The starting design is a 70-residue minibinder that lays two helices against its target, a bacterial RidA family protein. Every structure and binding effect described here is computed, and none has been measured.

Target sequence: MSISIRHDPFPVKAPYHGIYAHGVETRAGARMLHISGQVGESPEGDLPADFRGQCHQALLNLASVLAGAGMGLKDIVKMSFYLVRREDMSTLVEVRKEHLEGVRPAVTTLFVAGLVSSQWLVEIEATACAG

Starting design: DDDDDDDDDDDDLDEERKRRRLAGYADLLRSIAKWIVRLVAKGRSPSELAFAISAFRRVLRIFLRVLASS

The binder's first helix runs along a target helix, setting Y25, L28, I32 and W35 against the stretch from target H56 to G68. The second helix brings binder F51 to target H56, Q57 and L60, while binder R58 forms a salt bridge with target E44. Each variant makes an edit to the running best, which at first is this design.

Problem: How does W35T, in the first helix, alter the way the binder recognises the target?

Solution: Predicted recognition worsens. Binder W35 lies against target H56, L60 and H99 and hydrogen-bonds to target E98. With threonine, the binder cannot be placed reliably, so there are no new contacts to read. A small, polar side chain that favors helices poorly may be unable to cover this patch. The edit is dropped.

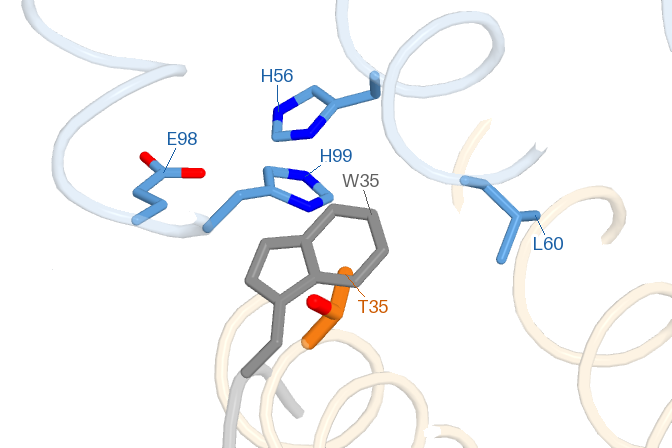
W35T beside target H56, L60, E98 and H99, with the old side chain gray, the new one orange and target residues blue. These views use one predicted model apiece and draw its polar contacts as dashes; the text counts only contacts that most of the models share.

Problem: Would W35L be a step backward for this binder?

Solution: No, it is a predicted step forward, and becomes the running best. Leucine rests on target E98 and H99, giving up the hydrogen bond and the contacts with target H56 and L60. Elsewhere, binder K42 gains a salt bridge to target E94 and contact with E98, while binder F51 leaves target Q57. A more compact nonpolar residue may let this end of the helix settle better.

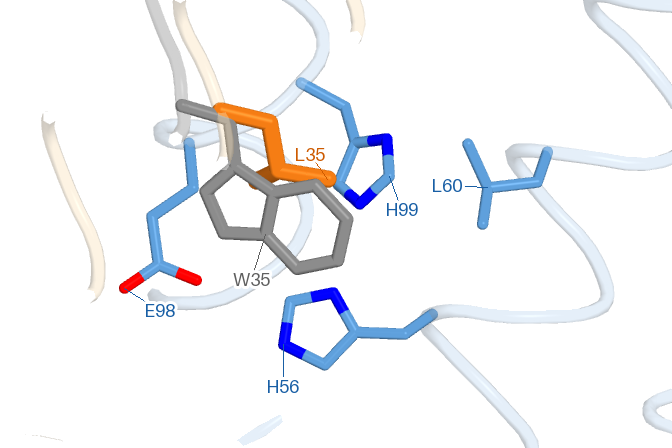
W35L with target H56, L60, E98 and H99.

Problem: Should I expect G24A, earlier in the same helix, to leave binding intact or change it?

Solution: Expect a change for the better, and the edit is kept. Glycine only grazes the target, whereas alanine's methyl group sits against target A67 and G70. Binder R21 gains a hydrogen bond to the backbone of target G68, though binder L28 loses target S64 and A67, and binder L35 loses target E98. Alanine probably fills a small gap while steadying the helix.

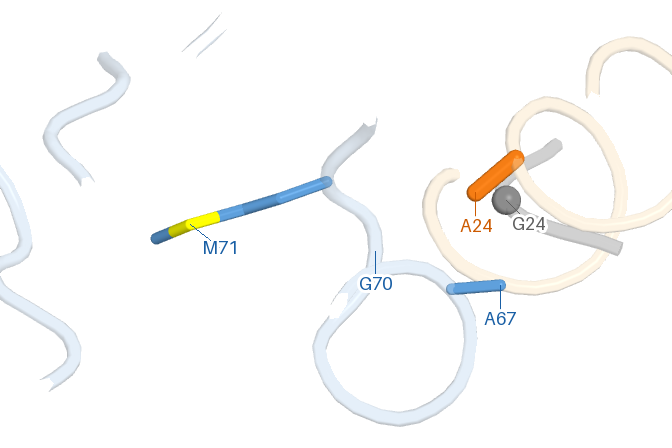
G24A near target A67, G70 and M71.

Problem: What is the net effect on binding when the running best is altered to give the L28K variant?

Solution: A large predicted loss. Binder L28, in the first helix, rests on target A63, and the lysine variant finds no dependable binding arrangement. Its charge would likely have to shed water against a surface with no compensating partner. Leucine stays.

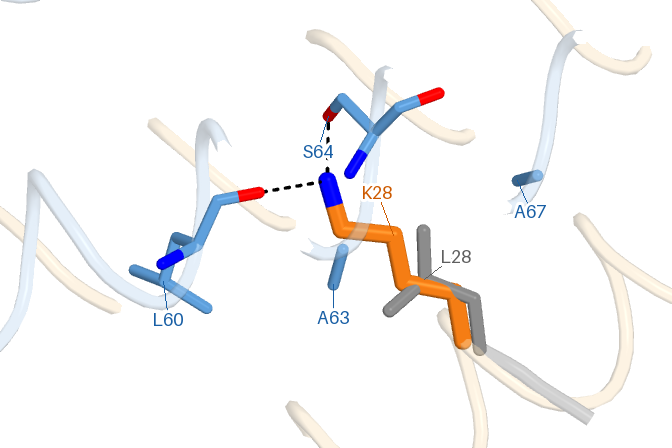
L28K with target L60, A63, S64 and A67.

Problem: Is the first-helix variant R38L affinity-enhancing, affinity-reducing or neutral?

Solution: Affinity-enhancing, by prediction, and it becomes the running best. Arginine touches target E98 and hydrogen-bonds to its backbone. Leucine keeps the contact without the bond, which therefore seems dispensable. No new contact appears to explain the gain.

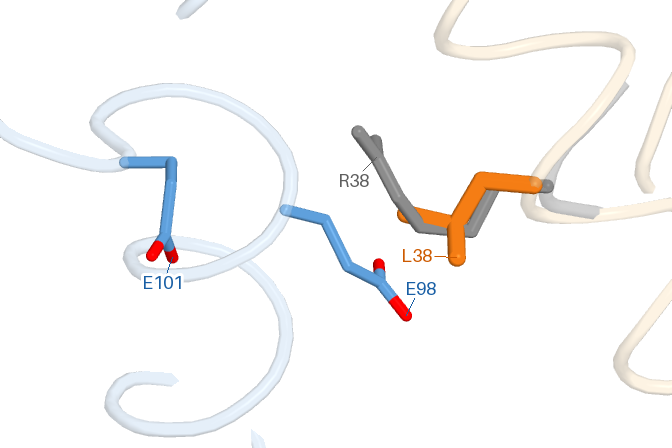
R38L beside target E98 and E101.

Problem: Is F51I, in the second helix, a neutral change as far as binding goes?

Solution: No, it is modelled as beneficial and is carried forward. Phenylalanine lies on target H56 and L60, while isoleucine meets target P48, G53 and Q57. Binder A55 now reaches target L60, and binder E48 comes near the like-charged target E98. The smaller, branched side chain may seat the helix well enough to outweigh that repulsion.

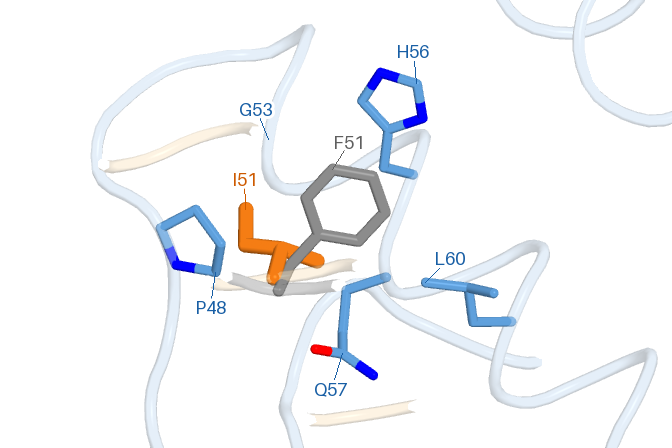
F51I among target P48, G53, H56, Q57 and L60.

Problem: How does I32V, in the first helix, affect recognition of the target?

Solution: Predicted recognition is essentially unchanged. Isoleucine presses against target L60, which valine, one carbon shorter, only brushes. Close packing from this position apparently has some room to give. The running best retains I32.

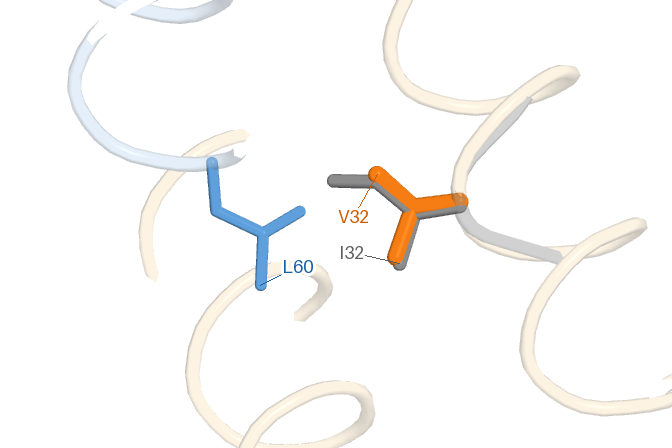
I32V next to target L60.

Problem: Would A24M set this binder back?

Solution: Yes, computed binding worsens greatly. Methionine keeps alanine's contacts with target A67 and G70 and adds target M71, but binder R21 loses both its packing and its hydrogen bond at target G68. The long side chain may prop the helix away from a spot with room for little more than a methyl group. Alanine stays.

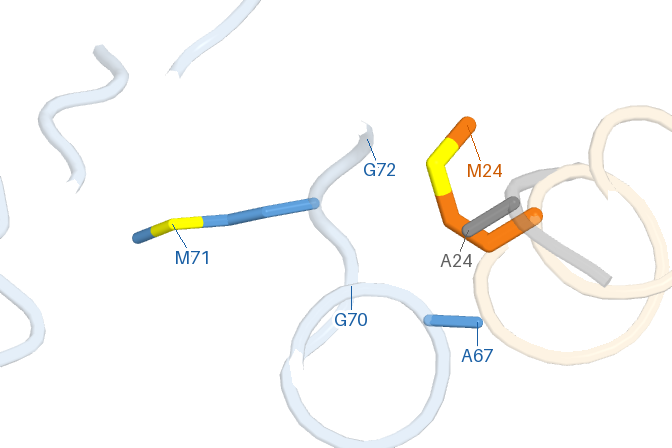
A24M with target A67, G70, M71 and G72.

Problem: Should I expect K34M, in the first helix, to preserve binding or change it?

Solution: Expect binding to stay about the same. Neither lysine nor methionine makes lasting contact with the target, which probably explains why removing the charge matters little. The edit is not adopted.

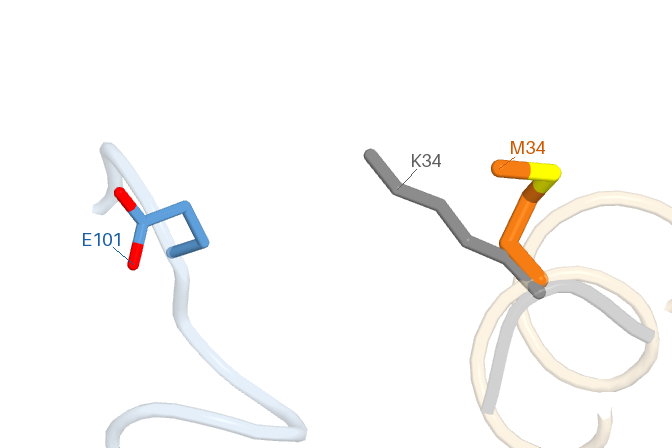
K34M shown with target E101.

Problem: What is the net effect on binding of E48Q, in the second helix?

Solution: A predicted net loss. Glutamate lies against target R52 and H56 and hydrogen-bonds to the histidine, whereas glutamine retains only target R52. Removing the charge ends the repulsion with target E98, but losing hold of target H56 seems to cost more. Glutamate stays.

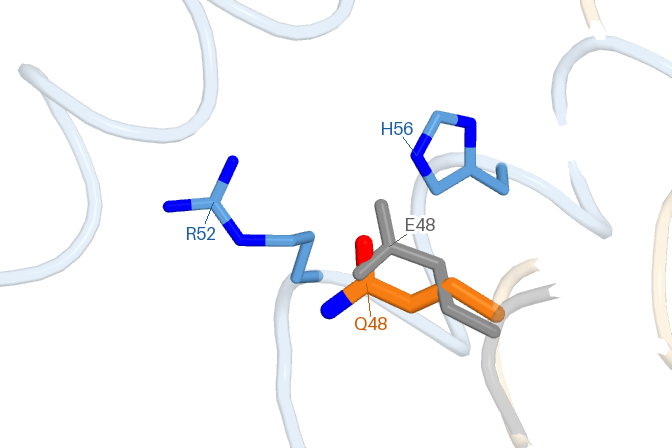
E48Q beside target R52 and H56.

Problem: Should the E48I variant be classed as affinity-enhancing, affinity-reducing or neutral?

Solution: Neutral, as modelled, so the running best stands. Isoleucine has neither glutamate's hydrogen bond nor its repulsion with target E98, but it still touches both target R52 and H56. Binder K42 also gains packing against target E98. Read alongside glutamine, this suggests that contact with target H56 matters more than charge here.

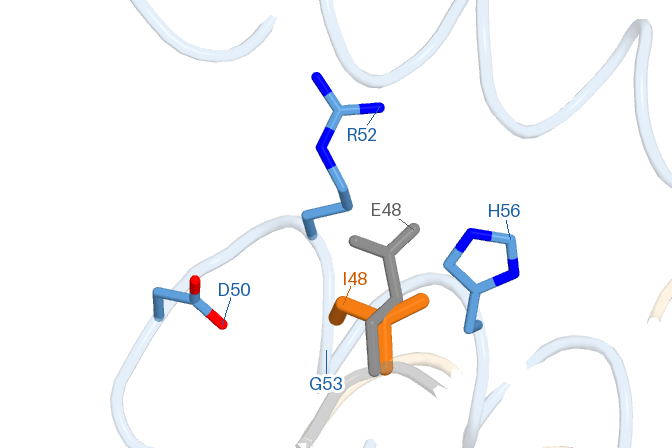
E48I with target D50, R52, G53 and H56.

Problem: Is R44W, in the loop between the binder's helices, neutral for binding?

Solution: No, it is predicted to be detrimental. Arginine sits near the positive target R52, but also forms a salt bridge with target E94. Tryptophan finds no stable contact, and binder L35 loses target H99. The salt bridge may be worth more than the repulsion costs. Arginine stays.

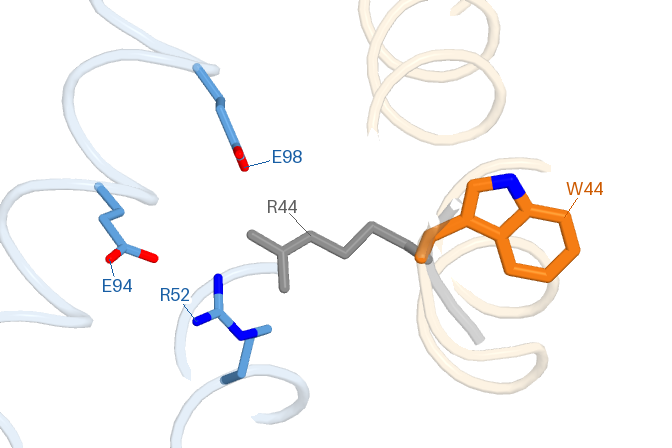
R44W with target R52, E94 and E98.

Problem: How does R21V, in the first helix, alter the way the binder recognises the target?

Solution: Computed recognition is about the same. Arginine touches target G68 and hydrogen-bonds to its backbone, while valine merely skims target A67 through G70. That bond thus appears expendable, and its loss alone is unlikely to explain the A24M result. The running best keeps R21.

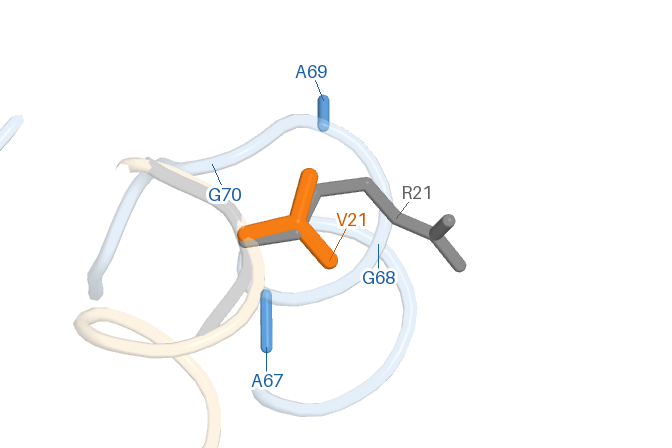
R21V near target A67, G68, A69 and G70.

Problem: Would V59A, in the second helix, be a step backward?

Solution: Yes, predicted binding is far worse, and the edit is dropped. Valine makes only glancing contact with target S64, yet the alanine variant cannot be positioned with confidence. The contacts do not explain so large an effect, though valine may help support the binder's own fold.

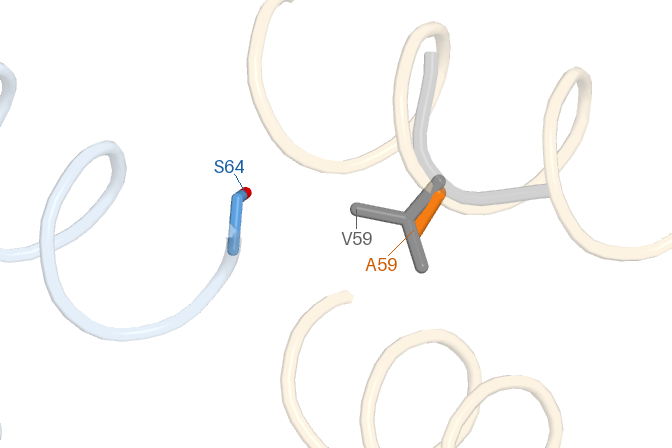
V59A near target S64, with the variant laid onto the earlier design's pose.

Problem: Should I expect R20M, in the first helix, to leave binding intact or change it?

Solution: Expect it to leave binding intact. Both side chains lie against target R31, and methionine removes a pairing of positive charges. That repulsion may be weak, perhaps because water screens it. The edit is not carried forward.

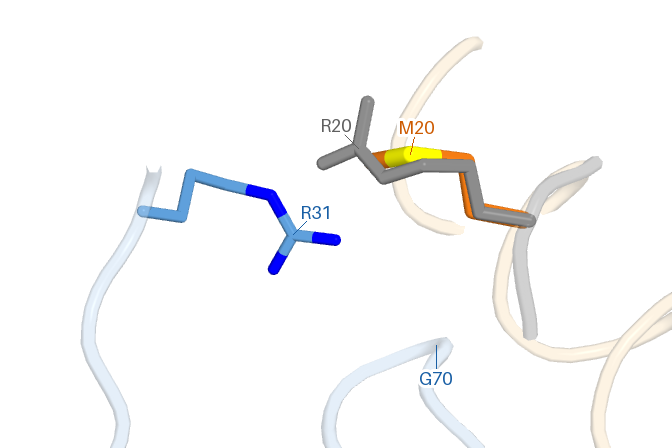
R20M with target R31 and G70.

Problem: What is the net effect on binding when the running best takes the L35H edit?

Solution: A net loss in modelled binding. Histidine keeps leucine's contact with target H99 and adds target E98, while binder E48 no longer sits near that like charge. These contacts do not account for the loss. Together with threonine and tryptophan, the result suggests a preference for a medium-sized nonpolar side chain. Leucine stays.

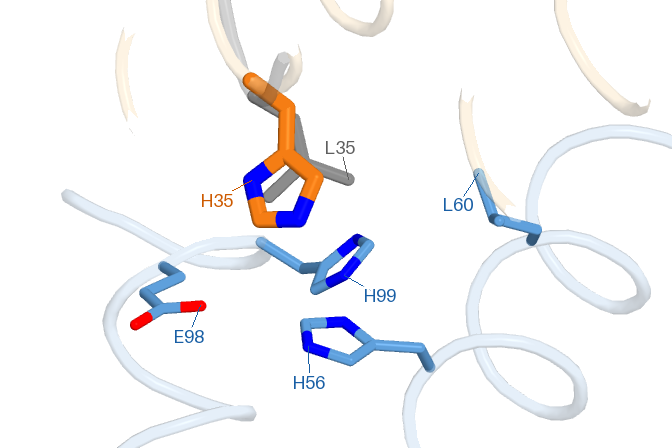
L35H among target H56, L60, E98 and H99.

Problem: Is the L38K variant affinity-enhancing, affinity-reducing or neutral?

Solution: Neutral, by prediction. Lysine trades leucine's packing against target E98 for a hydrogen bond to its backbone and a salt bridge with target E101. The polar and nonpolar arrangements appear to be worth about the same, and the running best keeps leucine.

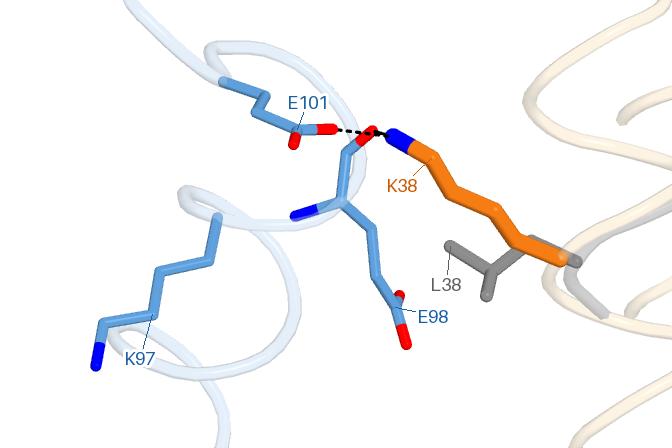
L38K beside target K97, E98 and E101.

Problem: Is L39F, in the first helix, a neutral change as far as binding goes?

Solution: Yes, it is computed to be neutral. Leucine and phenylalanine both rest on target H56, so the site seems to accept either nonpolar shape. The like-charge approach between binder E48 and target E98 disappears without clear benefit. The edit is set aside.

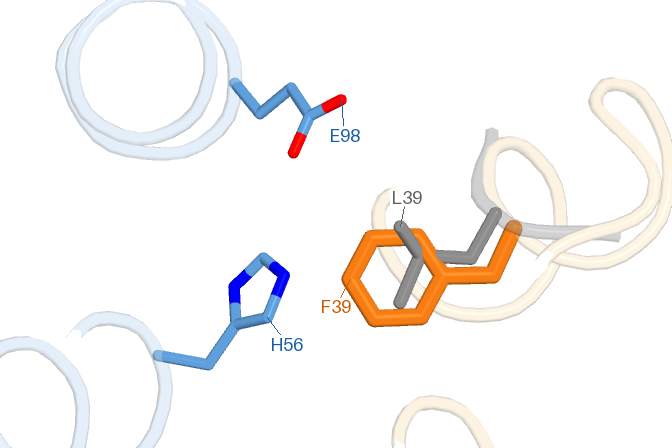
L39F with target H56 and E98.

Problem: How does D1S, at the binder's amino terminus, affect recognition of the target?

Solution: Predicted recognition is unchanged. Neither aspartate nor serine keeps contact with the target, so this terminal charge probably has little bearing on the interface. The running best stands.

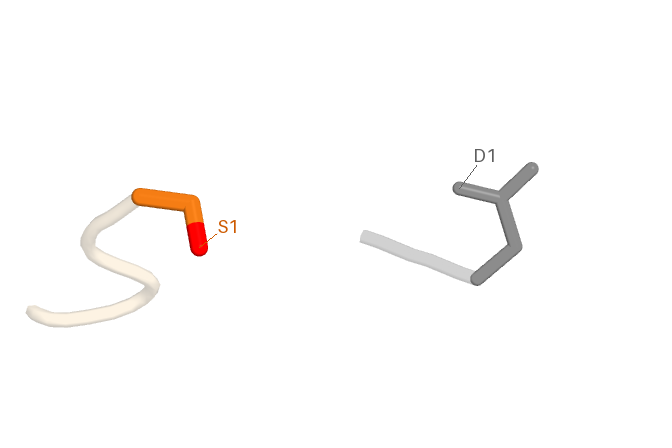
D1S, with the old binder laid onto the new pose and no target residue close enough to draw.

The best design overall carries G24A/W35L/R38L/F51I. It is predicted to bind far better than the starting design, and its interface is modelled with confidence.

Final design: DDDDDDDDDDDDLDEERKRRRLAAYADLLRSIAKLIVLLVAKGRSPSELAIAISAFRRVLRIFLRVLASS

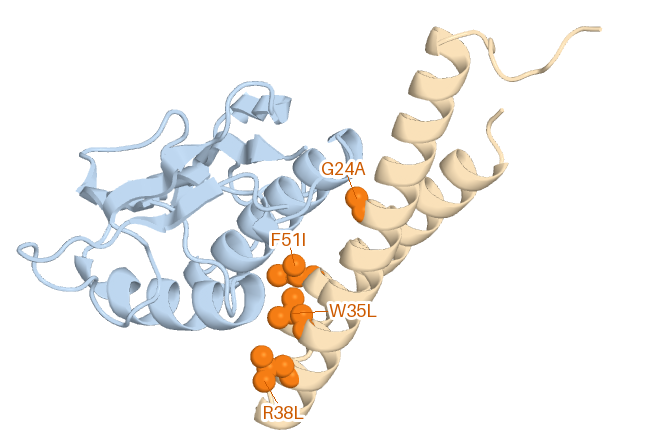
The whole final complex, with the target pale blue, the binder pale orange and the side chains that differ from the start as orange spheres.

The predictions favor a binder with a nonpolar face sized closely to the target's helices. On the binder's first helix, that means alanine at 24 against target A67 and G70, leucine at 28 on target A63, and leucine at 35 on target H99. Position 32 accepts isoleucine or valine near target L60, position 38 leucine or lysine near target E98, and position 39 leucine or phenylalanine on target H56. On the second helix, they favor isoleucine at 51 against target P48, G53 and Q57, and valine at 59 despite its slight contact.

Around that face, the predictions favor binder R44 paired with target E94, and a residue at 48 that reaches target H56, whether glutamate or isoleucine. Binder Y25 and A55 add packing, and binder K42 and R58 add salt bridges, though no variant tests them. Removing a like-charge pairing brings no clear predicted gain in itself. The choices to avoid are a long side chain at 24, a charge at 28, a polar or very bulky residue at 35, tryptophan at 44, glutamine at 48 and alanine at 59.